Client: The target is an SMI1/KNR4 family protein from Paenibacillaceae. Where does my 94-residue minibinder sit on it?

Target: MEMMELRIPAGFAVCYNKFYDVEPEPDADGFIKNWHYFTEDLLQIIQMRLEKGEWIVPKSGQERLIIDLGWSPDSSASGEYLLVVVNDNWDTLKEMRSRNRFEIKETLEHWLELIRAEAI

Starting binder: HKLRKFSAKMSKEELAEFFKEFREGGATPEEAQKIYEELKKNFPKIIEKLKGSKKALVELIWALRELILNYIKDPKERQEISKLEDEAKRVLSQ

Structure prediction before any mutation:
């Protein structure tokens, strides 16, 4: 069981990562047998700021850009990956839904490059 | 000492303030379970009360995520919270 390989450029902090190269195994009553890999909290990335030669990670309540990946609804066999870019007020700037983890990987990496190019 | 006792009868302003306090200061596992159970029982009433306040709905959304991220481990309960969060996001978008 291997994690998805992700190319995350400089300027981003990975808060947590449990994004694995795995297929959902449907179970009874709309759940997933291997549900640990299909939760709402799979991957979260926050754009950092460079201040006086130090990378600073904005905190909750501060202005920040958050890239969030989860399976929605959590543990649901009828769910899908939900990849979003939001600010701290949950204004959704970008959104992508797919059951295909490779589409999610490609889109995530593309979005990070776009965000990095704008912040520089 | 303790996070103030959560009640669905709180005003819109009290609810928003409570959710912010929970998100920023955390809770004991017992407090978090009670918050979840009160939210589950009274969600239609709570969401109707917070309707029209972007700030209050945002605090609710972060509080529901706090429950999933740090407190509620049972997959059935997690799926339920995830559905409540989706409903709050839907209302926020209106």

Consultant: On strands and loops that mix acidic residues, including Glu40, Asp41, Asp68 and Asp74, with the aromatics Tyr16, Phe31, Trp35 and Trp90. The binder meets them mainly through helices 3 and 4. Every structure and outcome here is computed, with no experiment to confirm it.

Client: Can you tell me whether Val58→Ser, Ser82→Asn and Asp86→Val together improve or worsen predicted binding?

Consultant: They improve it, making this variant the incumbent, the design that subsequent swaps build on. Ser58 lies against target Asn89, as valine does. Asn82 keeps a hydrogen bond to target Glu40 but loses Pro73 and the bond to Asp74's backbone. Val86 gives up a hydrogen bond to target Ser72, while binder Leu92 reaches target Trp90. This comparison alone cannot divide the credit.

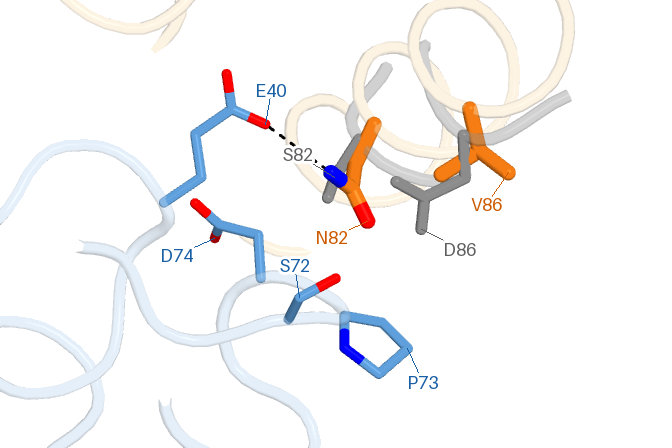
Ser82→Asn and Asp86→Val, with old side chains gray, new ones orange, and target Glu40, Ser72, Pro73 and Asp74 blue. Here and below, any dashes link polar atoms that lie close in one sampled model; some don't hold up in repeat predictions, and the text doesn't count them.

Client: Is the Ile68→His, Leu69→Asn and Lys76→Trp variant a predicted improvement or regression?

Consultant: A large regression, with no reliable placement on the target. In the incumbent, Ile68 and Leu69 cover target Glu40, Asp41 and Tyr16, and Lys76 rests on Phe31. More polar side chains may spoil the helix 3 packing, or tryptophan may crowd its neighbor.

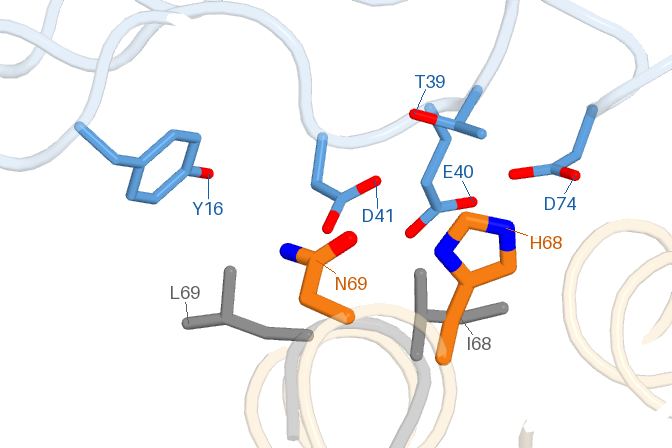
Leu69→Asn and Ile68→His, overlaid on the incumbent's pose, near target Tyr16, Glu40 and Asp41.

Client: Say whether Ser58→Val hurts or helps modelled binding.

Consultant: It hurts badly, which shows that serine matters at this helix 3 position. Both residues touch target Asn89, but with valine, binder Leu92 loses target Trp90. A small polar side chain may suit the asparagine better and let the helices settle differently.

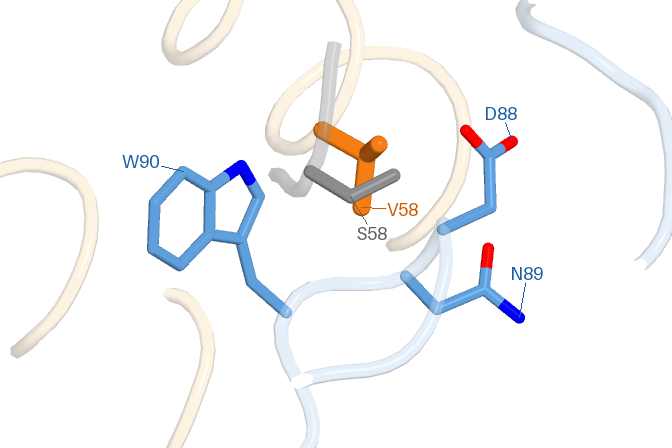
Ser58→Val beside target Asp88, Asn89 and Trp90.

Client: Would Lys55→Thr strengthen the binder's predicted grip?

Consultant: No, it weakens it. Lys55, on helix 3, only grazes target Asn89, and threonine makes no lasting contact. So small a change does not explain the drop.

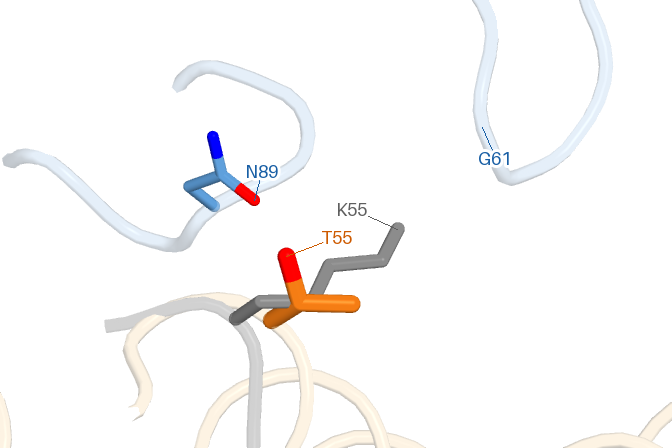
Lys55→Thr near target Gly61 and Asn89.

Client: Does Pro75→Ile improve or worsen computed binding?

Consultant: It worsens it greatly, leaving the binder's position uncertain. Pro75 sits at the start of helix 4 against target Trp35. Proline rings fit well on aromatic faces and suit a helix's first turn, so isoleucine may disturb both packing and backbone shape.

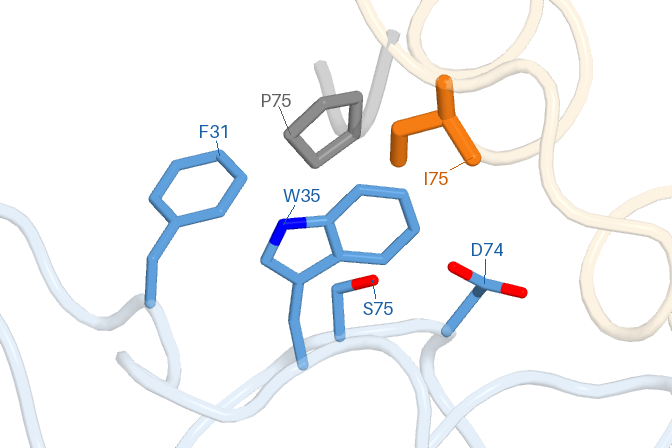
Pro75→Ile, overlaid on the incumbent's pose, near target Phe31 and Trp35.

Client: Is Lys73→Leu with Gln79→Phe and Asn82→Tyr an improvement or a regression?

Consultant: A predicted regression. Loop position 73 skims target Trp35 either way. Phe79 keeps target Phe31 and adds Pro73 but loses the bond to Asp74's backbone, while Tyr82 bonds to target Ser72 instead of Glu40. The aromatic packing may not repay the hydrogen bonds it displaces.

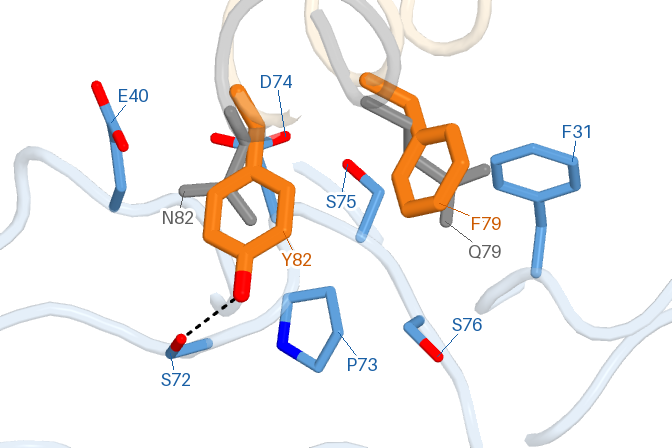
Asn82→Tyr and Gln79→Phe among target Phe31, Glu40, Ser72, Pro73 and Asp74.

Client: Does Arg65→Met hurt or help predicted binding?

Consultant: It hurts severely, and no dependable complex emerges. From helix 3, Arg65 forms salt bridges with target Glu40 and Asp68 and leans on Trp90. Methionine is long but uncharged, so it probably leaves those acids without a partner.

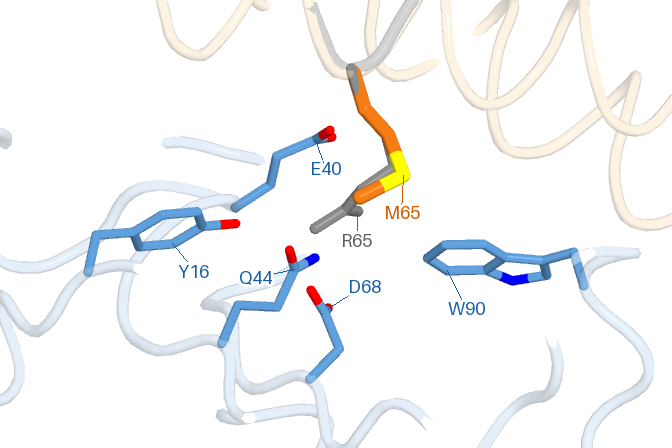
Arg65→Met, overlaid on the incumbent's pose, near target Glu40, Asp68 and Trp90.

Client: Would Lys55→Ala, Ser58→Val and Ile68→Arg strengthen the grip?

Consultant: No, the expected grip is far weaker, and the docking is unresolved. The incumbent's Lys55 and Ser58 lie by target Asn89, and its Ile68 by Glu40 and Asp41. Valine at 58 is already costly alone, so arginine's effect beside those acids cannot be separated out.

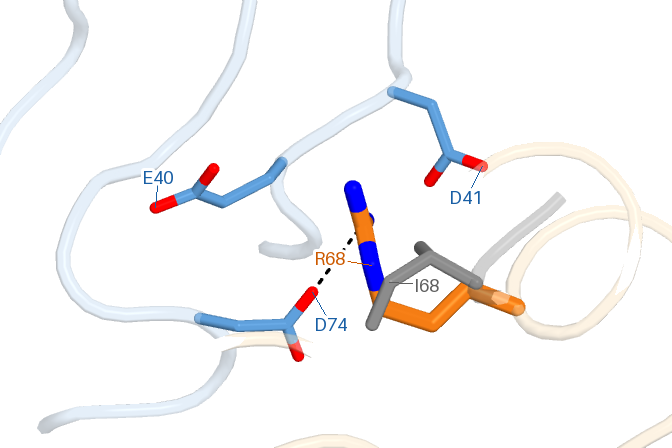
Ile68→Arg beside target Glu40, Asp41 and Asp74.

Client: Do Arg23→Glu, Lys55→Thr and Glu85→Asn improve or worsen modelled binding?

Consultant: They worsen it sharply, with no trustworthy arrangement to inspect. Arg23, on helix 1, bonds to target Ser60 close to Arg64, and binder Glu85 lies near target Glu40. Removing these like-charge pairings sounds favorable, but losing the Ser60 bond or changing Lys55 may outweigh any relief.

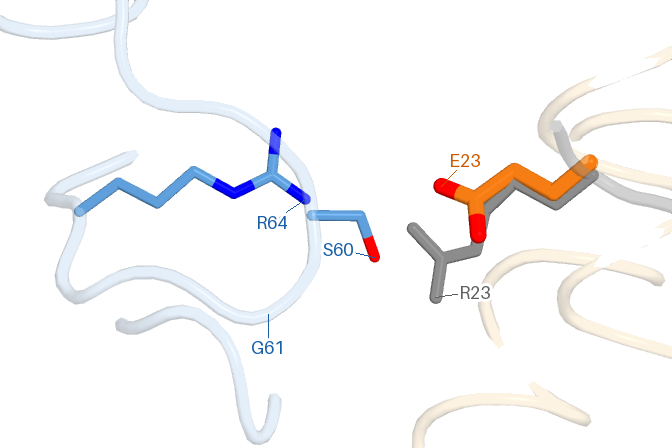
Arg23→Glu near target Ser60, Gly61 and Arg64.

Client: Is Asn82→Lys an improvement or a regression over the incumbent?

Consultant: A large predicted regression, without a clear binding position. Asn82, on helix 4, bonds to target Glu40 and touches Asp74. Lysine complements their charge, but it may be too long to fit between them.

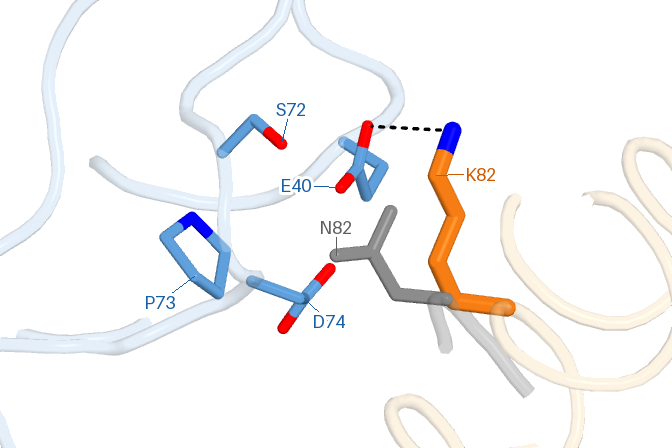
Asn82→Lys among target Glu40, Pro73 and Asp74.

Client: Say whether Ser58→Val, Gln79→Arg and Glu85→Gln hurt or help.

Consultant: They hurt predicted binding greatly. Arg79 keeps target Phe31 and reaches Ser76 but drops the bond to Asp74's backbone. Gln85 removes a like charge near target Glu40, and Val58 still touches target Asn89. The valine alone could account for much of the loss.

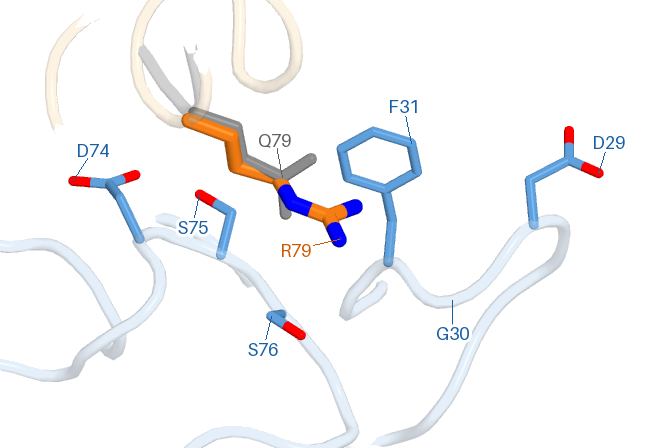
Gln79→Arg near target Phe31, Asp74 and Ser76.

Client: Would Arg23→Ile, Lys54→Arg and Leu69→Phe tighten the modelled grip?

Consultant: No, they loosen it substantially. Ile23 loses the bond to target Ser60, whereas Arg54 preserves the salt bridge to Asp91. Phe69 still meets target Tyr16 and Asp41, but binder Ile68 loses Asp41, perhaps displaced by the larger ring. No single swap can be blamed.

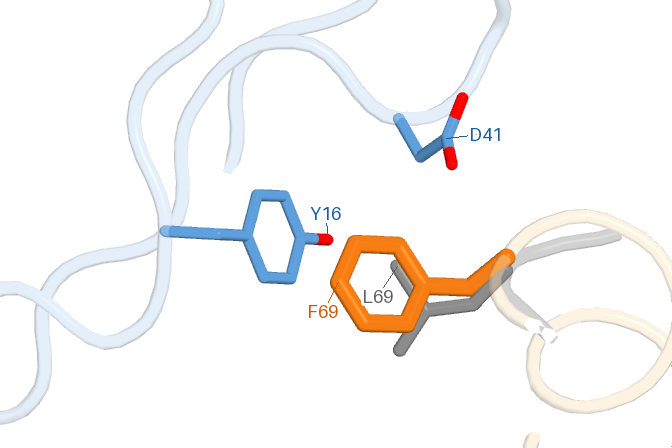
Leu69→Phe beside target Tyr16 and Asp41.

Client: Can you tell me whether Ile61→Glu improves or worsens predicted binding?

Consultant: It makes it much worse, and the binder finds no convincing seat. Ile61, on helix 3, presses against target Trp90. Glutamate likely replaces that hydrophobic contact with a charge that is costly to bury.

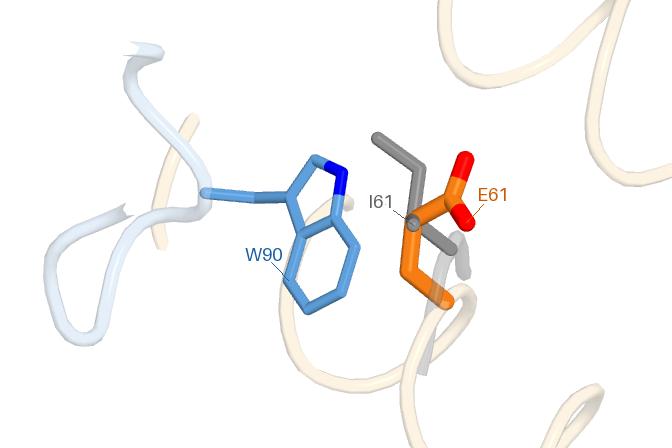
Ile61→Glu beside target Trp90.

Client: Is the Lys54→Phe, Ser58→Asp and Leu69→His variant an improvement or a regression?

Consultant: A steep computed regression, with the complex poorly defined. Phenylalanine cannot keep Lys54's salt bridge to target Asp91, aspartate brings negative charge toward the acidic loop around target Asn89, and histidine alters the packing on target Tyr16 and Asp41. Any of these could contribute.

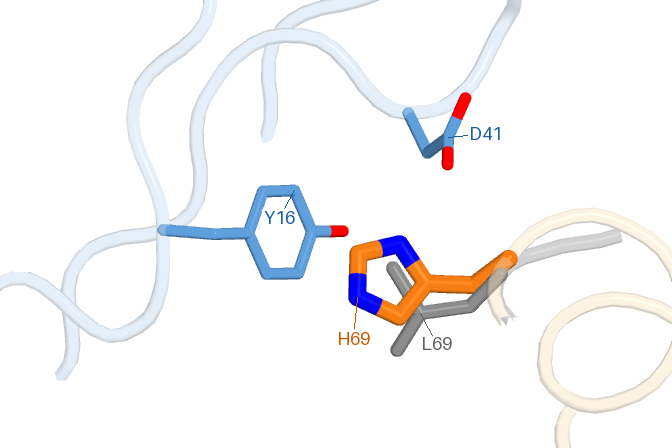
Leu69→His, overlaid on the incumbent's pose, beside target Tyr16 and Asp41.

Client: Does Asn82→Ser hurt or help expected binding?

Consultant: It helps greatly, and this variant becomes the incumbent. Serine, the starting residue, keeps the bond to target Glu40 and recovers both Pro73 and the bond to Asp74's backbone. Binder Gln79 loses its own bond to that backbone but reaches target Ser76, and binder Lys83 meets Pro73. The short hydroxyl side chain seems to fit best, suggesting that the first variant advances despite its asparagine.

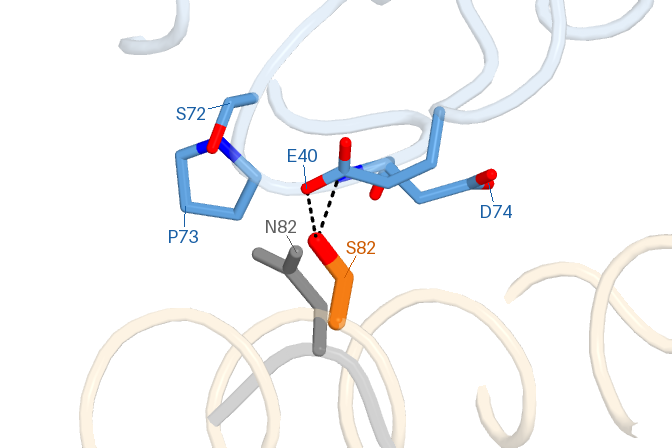
Asn82→Ser among target Glu40, Pro73 and Asp74.

Client: Would Lys55→Thr strengthen this incumbent's grip?

Consultant: No, predicted binding stays roughly where it is, and the incumbent keeps lysine. Again only a glancing contact with target Asn89 disappears. The swap's cost apparently depends on the rest of the interface.

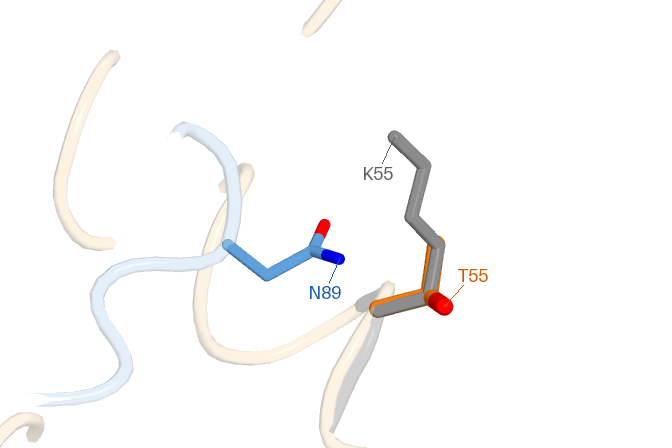
Lys55→Thr near target Asn89.

Client: Does Ile68→Lys improve or worsen modelled binding?

Consultant: It worsens it greatly. Lys68 replaces packing against target Glu40 with a salt bridge, but binder Arg65 loses its own bridge to that acid, and binder Arg78 loses target Trp35. The new charge may compete with an established pairing.

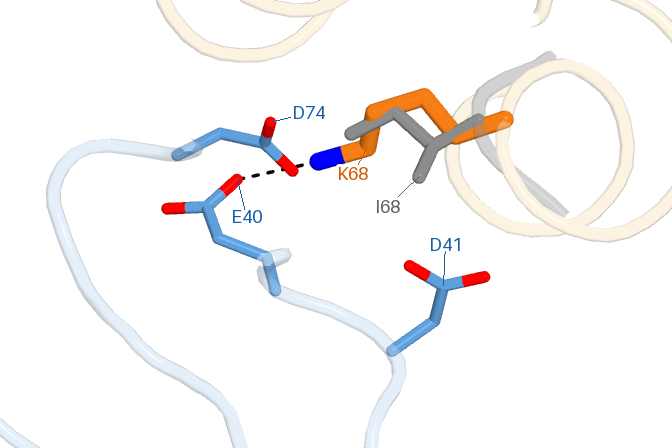
Ile68→Lys beside target Glu40, Asp41 and Asp74.

Client: Which design comes out best overall?

Consultant: The one carrying Val58→Ser and Asp86→Val, with Ser82 restored. Its predicted binding is far better than the start's, and its interface is modelled with confidence. Val86 is never tested alone, so its contribution remains uncertain.

Final binder: HKLRKFSAKMSKEELAEFFKEFREGGATPEEAQKIYEELKKNFPKIIEKLKGSKKALSELIWALRELILNYIKDPKERQEISKLEVEAKRVLSQ

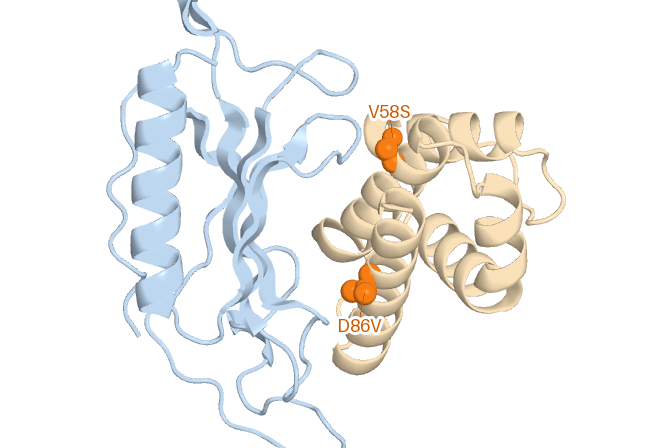
The final complex, with the target pale blue, the binder pale orange, and the Val58→Ser and Asp86→Val side chains as orange spheres.

Client: What does this target want from a binder?

Consultant: The predictions favor small polar serines at binder position 58, beside target Asn89, and at 82, bonding to target Glu40 and Asp74's backbone. They favor hydrophobic Ile61 on target Trp90, compact Pro75 on target Trp35, and positive Arg65 bridging target Glu40 and Asp68. Single swaps support each of these, and also isoleucine over lysine at 68.

Leu69 on target Tyr16 and Gln79 on target Phe31 change only in combinations, so their case is weaker. Binder Trp62, against target Ile66 and Trp90, and binder Arg78, paired with target Asp41 and Asp74, look central but go untested.

The predictions disfavor larger side chains at 82, valine at 58, an acid at 61 and loss of the charge at 65. Although the site is acidic, lysine at 68 or 82 fares poorly, so they favor preserving close fit and the existing central salt bridges over adding positive charge there.